The starting design was a 114-residue nanobody against a phosphopantetheine-binding protein from Xanthomonas sacchari, or possibly one domain of it.

Target sequence: PANAVEQALLEIWTALLKREDLAVSDNFFQKGGHSLLATRLASQIRRRFEVDFTLKSLFELPSIEEQACMIAITKEPGKQLATEQENTMEEFDV

Starting nanobody: QVQLVESGGGLVQAEGSLRLSCLVSGDSFDRNTLGWYRQAPGKQREFVARIILDVKITYADSVRGRFTISKDNSKKTLYLQMGSLQPEDTAVYYCRLSTSNNYWGQGTQVTVSS

Here is the predicted structure of the unmutated complex.
Amino acid sequence: PANAVEQALLEIWTALLKREDLAVSDNFFQKGGHSLLATRLASQIRRRFEVDFTLKSLFELPSIEEQACMIAITKEPGKQLATEQENTMEEFDV
Amino acid sequence: QVQLVESGGGLVQAEGSLRLSCLVSGDSFDRNTLGWYRQAPGKQREFVARIILDVKITYADSVRGRFTISKDNSKKTLYLQMGSLQPEDTAVYYCRLSTSNNYWGQGTQVTVSS
């Protein structure tokens, strides 16, 4: 996990999926997730991060990495739109 | 219903440039993960670049600094600007929209001659 949101999501996923072998790039639905667990995940995200995170968003963004990006945008939408588009173009994984 | 159509491939000399386009039909373009993958003859499909929600961009090490992924939400088009092309970049390039399911385009051929 690259940040606190990703770490918190990893903890939530681990508890829901009962797995310790999860990476932030894993697809929830390919790691044992199904519609009931997806509903629980969305609910826990809404409660933990105090954001409006829908089930639709979870189907569109099935990984922790993607969900963390969505949560960040939802909390600071104006800053994210203007700054992140230009500043995130050079993200490098090594 | 999601459809992805790549274009912009072709033959180019080494050190040349190409810009690939991927037109995405459907409602989810700007709130999804979009990416480029490639498959060279006799090799497995490999990751090239990915953009998440206009927020996070990731590149494969082999293309970092030479390729630029971008998108235009108004045109629902994903781009890959490829520069400093080498023969090793020769491959069929695929556009991917990643949701709970994976959606792929048909691919566009890029051939880099020495």
């Amino acid at each position: 996990p690259a940040n606190a949101v990703e770490q918190a999501l990893l903890e939530i996923w681990t508890a829901l999926l009962k797995r310790e072998d999860l990476a932030v790039s894993d697809n929830f639905f390919q790691k044992g997730g199904h519609s009931l667990l997806a509903t629980r995940l969305a609910s826990q995200i809404r409660r933990r991060f105090e954001v409006d995170f829908t089930l639709k968003s979870l189907f569109e963004l099935p990984s922790i990495e993607e969900q963390a990006c969505m949560i960040a945008i939802t909390k600071e939408p104006g800053k994210q739109l203007a700054t992140e588009q230009e500043n995130t173009m050079e993200e490098f994984d090594v | 219903q999601v459809q992805l159509v790549e274009s912009g491939g072709g033959l180019v000399q080494a050190e040349g440039s190409l810009r690939l386009s991927c037109l995405v039909s459907g409602d989810s373009f700007d709130r999804n993960t979009l990416g480029w993958y490639r498959q060279a003859p006799g090799k497995q499909r490999e990751f090239v670049a990915r953009i998440i929600l206009d927020v996070k961009i990731t590149y494969a090490d082999s293309v970092r600094g030479r390729f630029t992924i971008s998108k235009d939400n108004s045109k629902k088009t994903l781009y890959l600007q490829m520069g400093s092309l080498q023969p090793e970049d020769t491959a069929v390039y695929y556009c991917r929209l990643s949701t709970s399911n994976n959606y792929w385009g048909q691919g566009t051929q890029v051939t880099v001659s020495s």

All structures and binding outcomes here were predictions, untested by experiment. Numbering runs sequentially along each chain, not by an antibody scheme.

The binder's CDR2 lay against a helix carrying target Glu65, Glu66, Cys69, Met70 and Ile73. In CDR1, Thr33 hydrogen-bonded to target Glu66, while Ser100 in CDR3 rested on target Phe29 and Phe59. Each variant was built on and compared with the template, the best design up to that point.

## Variant 1: N102D

Asn102 in CDR3 only grazed target Gln30. N102D was predicted to weaken binding. The variant had no reliable pose, though an added negative charge may have suited this acidic target poorly.

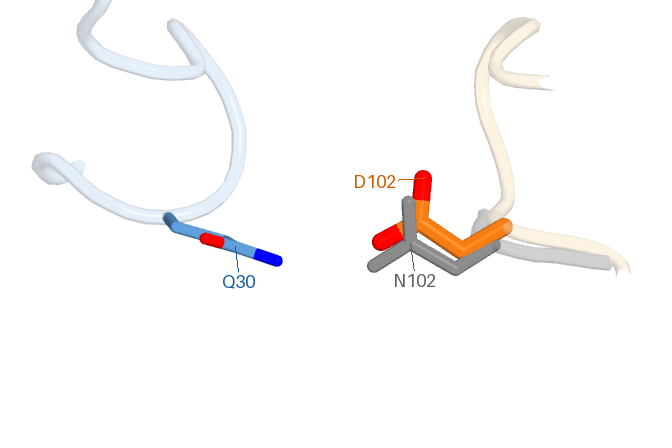
N102D overlaid on the template's pose near target Gln30, with the old side chain gray, the new one orange and target residues blue. Only one of the repeated predictions is pictured each time, with dashes for its possible hydrogen bonds; the text follows the consensus of the predictions, so the two can differ.

## Variant 2: S28H, V55L, I57E

Ser28 in CDR1 brushed target Glu60; in CDR2, Val55 leaned on target Ile73 and Ile57 had no consistent partner. Together, the substitutions weakened modelled binding to the target. No dependable pose emerged to explain why.

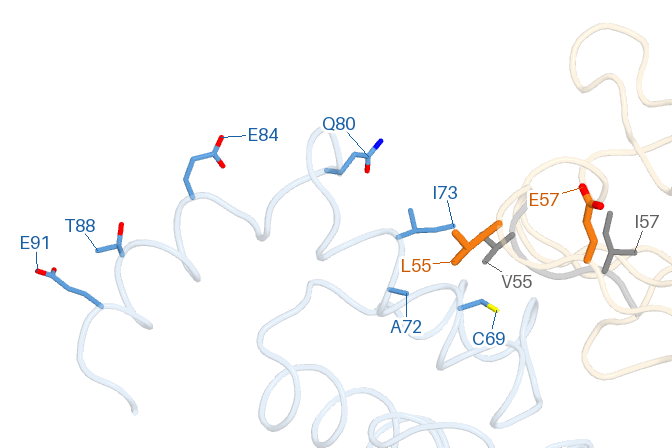
V55L and I57E, with target Cys69, Ile73, Glu84 and Glu91.

## Variant 3: N32R, T99S

Asn32 in CDR1 hydrogen-bonded to the backbone of target Glu60, and Thr99 in CDR3 lay against the same residue. The prediction placed this pair far above the template, and both were kept.

In a shifted pose, Arg32 formed a salt bridge with target Glu60. Ser99 hydrogen-bonded to target Asn27 and the backbone of target Phe59, and binder Ser98 gained a hydrogen bond to target Glu66. The new charge pair plausibly helped, although neither substitution was tested alone.

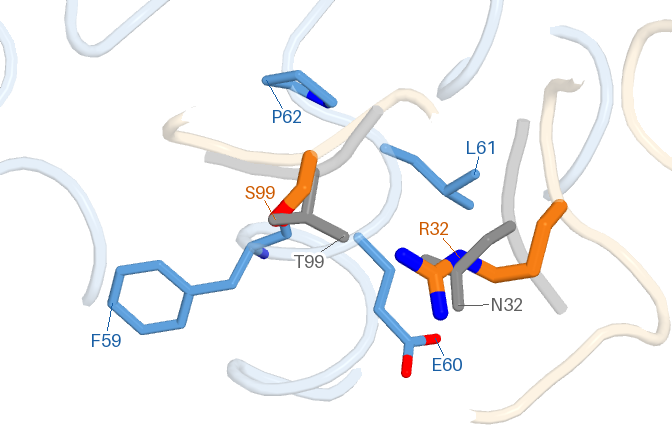
N32R and T99S, with target Phe59, Glu60, Leu61 and Pro62.

## Variant 4: S98H

Ser98 in CDR3 now hydrogen-bonded to target Glu66. S98H reduced predicted binding. Histidine only skimmed target Glu60 and Glu66, the pose moved, and binder Ser100 lost a backbone hydrogen bond to target Asn27. The ring was probably too bulky to stand in for a small hydroxyl.

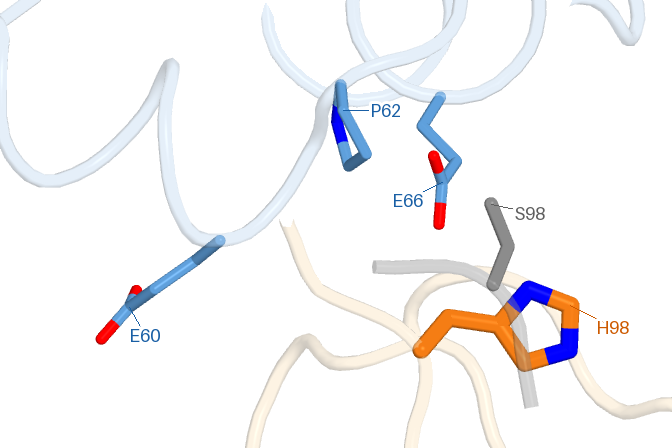
S98H, with target Glu60, Pro62 and Glu66.

## Variant 5: T58K

Thr58 in CDR2 had no lasting contact. T58K strengthened predicted binding to the target and joined the template. Lysine reached target Glu65, forming a salt bridge that apparently outweighed the hydrogen bond lost between binder Ser28 and target Glu60 as the pose shifted.

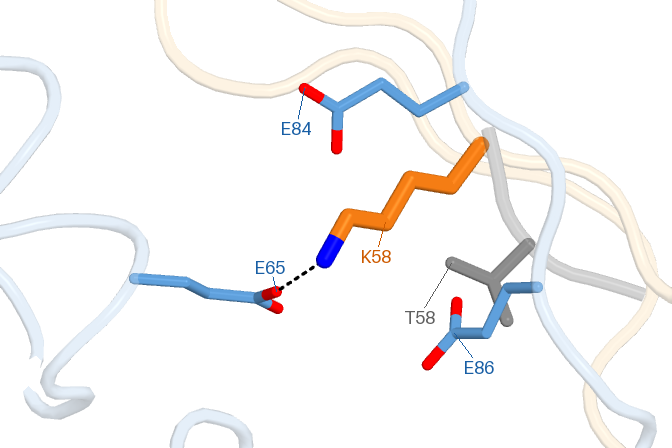
T58K, with target Glu65, Glu84 and Glu86.

## Variant 6: I57V, Y59Q, S98G

Ile57 and Tyr59 in CDR2 lightly touched the target stretch from Ala82 to Glu86, while Ser98 held target Glu66. The computed result fell far below the template.

Val57 and Gln59 gained backbone hydrogen bonds with target Glu84 and Glu86, respectively. However, Gly98 made no stable contact, and Arg32 lost its bridge to target Glu60. Those central losses likely cost more than the peripheral bonds returned.

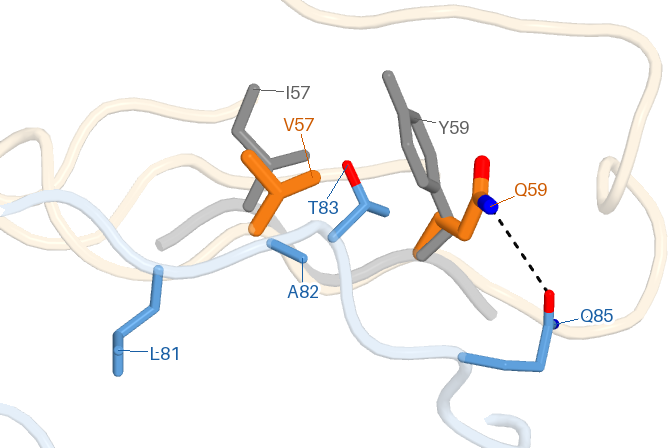
I57V and Y59Q, with target Leu81, Ala82, Thr83 and Gln85.

## Variant 7: R32Y, S98A

Binder Arg32 and Ser98 engaged target Glu60 and Glu66, respectively. Replacing both greatly weakened predicted binding.

Tyr32 still lay against target Glu60 but offered no charge, and Ala98 had no hydroxyl to donate. Binder Arg31 took over the salt bridge in a shifted pose, seemingly too little compensation.

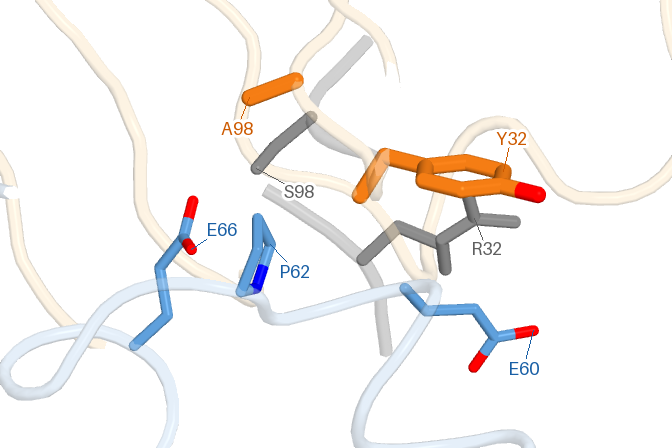
R32Y and S98A, with target Glu60, Pro62 and Glu66.

## Variant 8: S28Q, Y59F

Ser28 made glancing contact with target Glu60, as did Tyr59 with target Gln85 and Glu86. The pair left expected binding about unchanged and was not kept. Gln28 found no regular partner and the binder's Phe59 stayed marginal, suggesting that neither position contributed much.

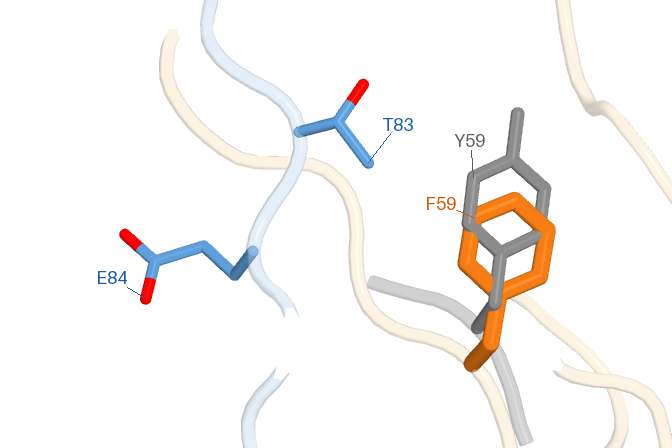
Y59F, with target Thr83 and Glu84.

## Variant 9: R31I, R50I, N102Q

Arg31 in CDR1 grazed target Leu61 and Ile73, Arg50 in CDR2 formed salt bridges with target Glu65 and Glu91, and Asn102 now hydrogen-bonded to target Asp93. Modelling ranked the variant below the template.

Ile31 and Gln102 made only faint contacts, and Ile50 none that persisted. Losing the Arg50 bridges was a plausible cause, even though binder Lys56 picked up target Glu65 as the pose moved.

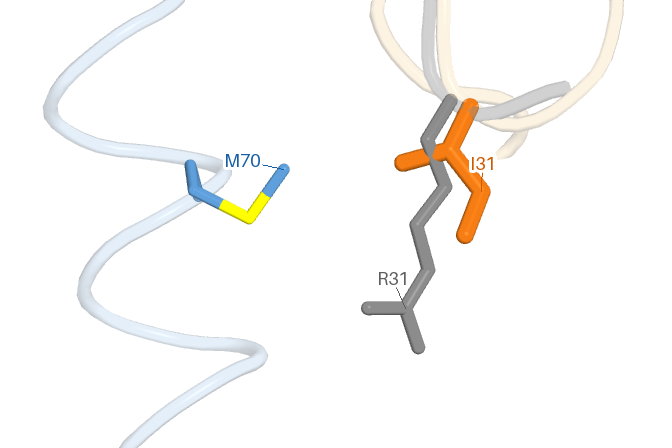
R31I near target Met70, with the old binder laid onto the new pose.

## Variant 10: R31L, L53V, S100A

Arg31 sat loosely by target Leu61 and Ile73. Leu53 in CDR2 covered target Leu61, Glu66, Cys69, Met70 and Ile73, and Ser100 met target Asn27, Phe29 and Phe59. The substitutions improved predicted binding, and all three were carried forward.

The pose adjusted, with Leu31 settling on target Met70 and Val53 retaining target Glu66, Cys69 and Met70. Ala100 preserved serine's packing and backbone hydrogen bonds, so the hydroxyl looked dispensable. A better hydrophobic fit around the methionine may explain the shared gain.

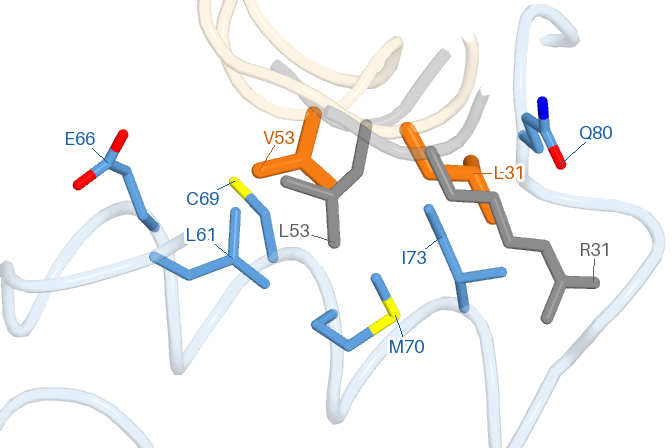
R31L and L53V, with target Leu61, Glu66, Cys69, Met70 and Ile73.

## Variant 11: I57L

Ile57 now skimmed target Glu90, Glu91 and Phe92. I57L left modelled binding to the target essentially unchanged, so the template stayed. Leucine rested on target Leu81 in a shifted pose, perhaps just trading one peripheral contact for another.

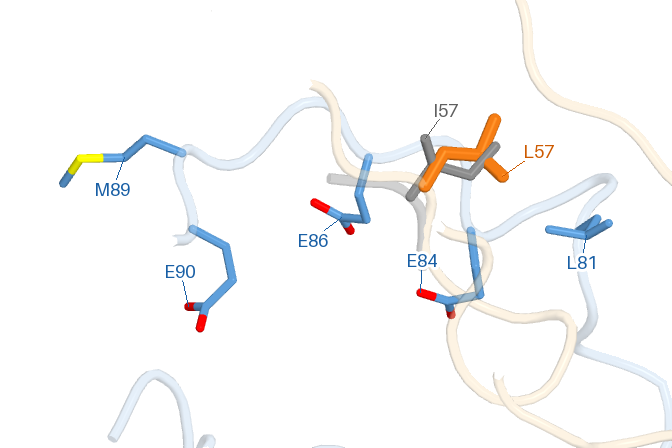
I57L, with target Leu81, Glu84 and Glu90.

## Variant 12: R32Y, K56L, K58N

Binder Arg32, Lys56 and Lys58 formed salt bridges with target Glu60, Glu6 and Glu65, respectively, and Lys56 also lay on target Cys69. The prediction put this variant far below the template. It had no trustworthy pose, probably because so much complementary charge was removed at once.

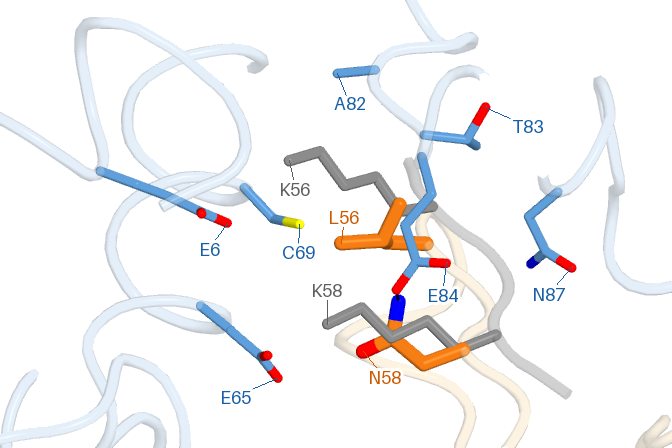
K56L and K58N, with target Glu6, Glu65 and Cys69.

## Variant 13: V53Y

Val53 sat against target Glu66, Cys69 and Met70. V53Y had no clear effect on predicted binding and was not adopted. Tyrosine covered target Leu61, Cys69 and Met70, but the pose shifted and binder Leu31 came off the methionine, so gain and loss may have cancelled.

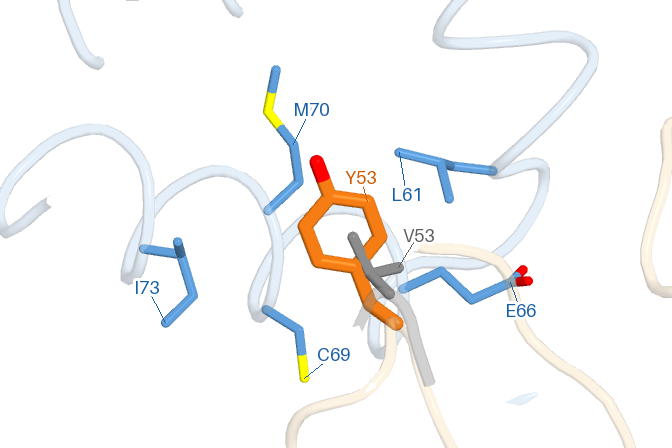
V53Y, with target Leu61, Glu66, Cys69, Met70 and Ile73.

## Variant 14: I57V, Y59W

Ile57 and Tyr59 both brushed the target around Glu91 and Phe92. These substitutions left computed binding much the same and were dropped. In an altered pose, Val57 grazed target Glu84 and Gln85, and Trp59 lay on target Gln85 and Asn87. This tail of the target may be too mobile to reward extra packing.

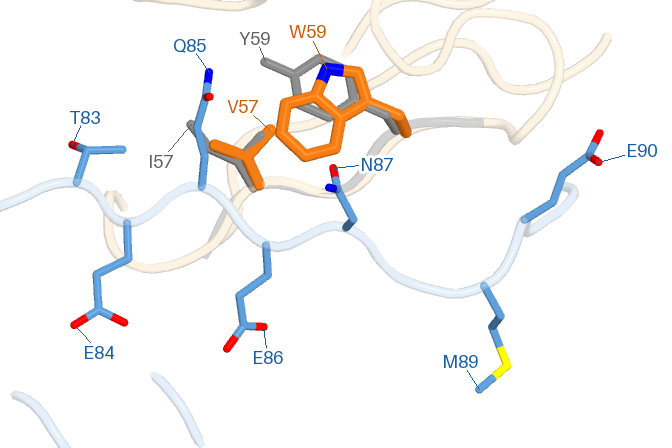
I57V and Y59W, with target Glu84, Gln85 and Asn87.

## Variant 15: R50W, S98D

Arg50 paired with target Glu65 and leaned on target Val94, while Ser98 hydrogen-bonded to target Glu66. Modelling placed the variant far below the template, with no convincing pose. Tryptophan could not form the salt bridge and aspartate would probably repel the nearby glutamate, so either could have been responsible.

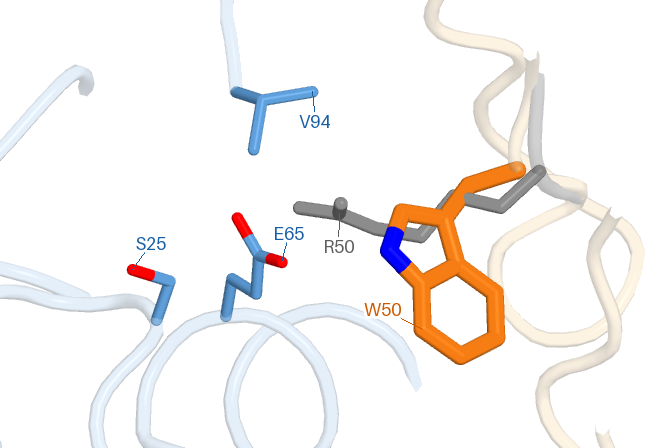
R50W overlaid on the template's pose, with target Ser25, Glu65 and Val94.

## Variant 16: I52A

Ile52 in CDR2 was nestled against target Glu65 and Glu66. I52A sharply weakened predicted binding, and the binder could no longer be placed reliably. Isoleucine's bulk likely supported the interface by covering the nonpolar stems of those glutamates, which alanine would be too short to do.

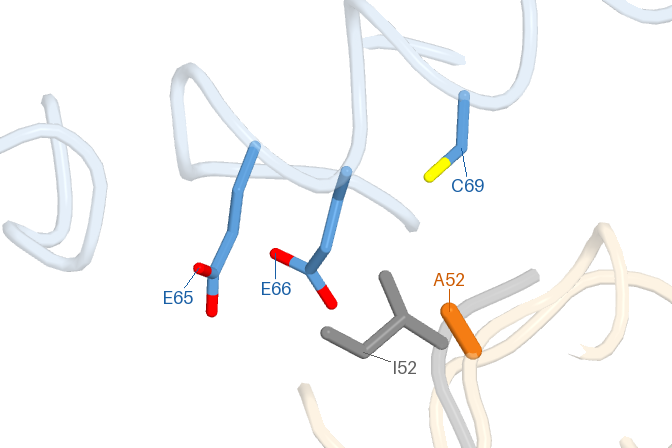
I52A overlaid on the template's pose, with target Glu65, Glu66 and Cys69.

## Variant 17: D54L

Asp54 in CDR2 rested against target Leu81. D54L weakened modelled binding to the target. The pose moved, leaving leucine in only light contact with target Ile73, Gln80 and Leu81. Aspartate may have helped shape the CDR2 turn, but the contacts did not establish that.

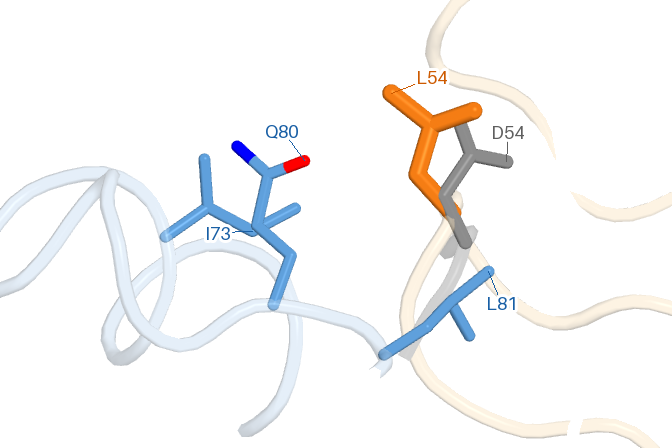
D54L, with target Ile73, Gln80 and Leu81.

## What the predictions favored

The best design was variant 10, carrying R31L, N32R, L53V, T58K, T99S and S100A. It had a confidently modelled interface and far better predicted binding than the start.

Final sequence: QVQLVESGGGLVQAEGSLRLSCLVSGDSFDLRTLGWYRQAPGKQREFVARIIVDVKIKYADSVRGRFTISKDNSKKTLYLQMGSLQPEDTAVYYCRLSSANNYWGQGTQVTVSS

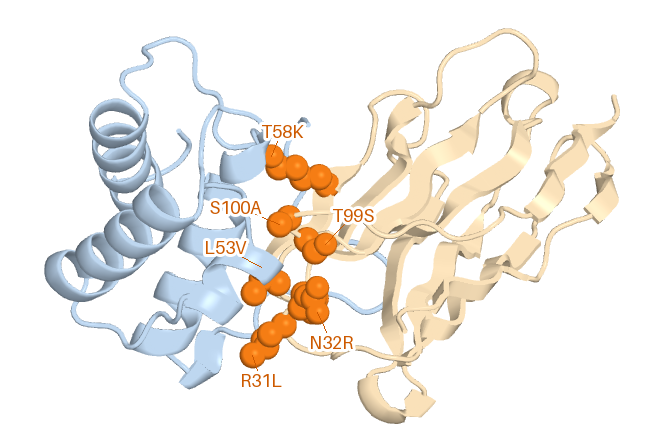
The final complex, with the target pale blue, the binder pale orange and side chains that differ from the start as orange spheres.

The predictions favored positive side chains facing the target's glutamates: binder Arg32 at target Glu60, Arg50 and Lys58 at target Glu65, and Lys56 at target Glu6. Around target Glu66, the best design held the small hydroxyls of binder Thr33 and Ser98 and the branched bulk of Ile52.

Nonpolar binder residues 31, 53 and 55 covered target Cys69, Met70 and Ile73, with position 53 tolerating quite different sizes. The small binder Ala100 fitted against target Phe29 and Phe59 and hydrogen-bonded through its backbone. Hydrophobic swaps at binder positions 57 and 59 gained nothing.

On these predictions, the changes to avoid in the binder were shrinking Ile52, replacing Ser98, putting leucine at 54 and stripping out the salt bridges. Added acidic residues also looked risky, since every variant carrying a new one fared worse.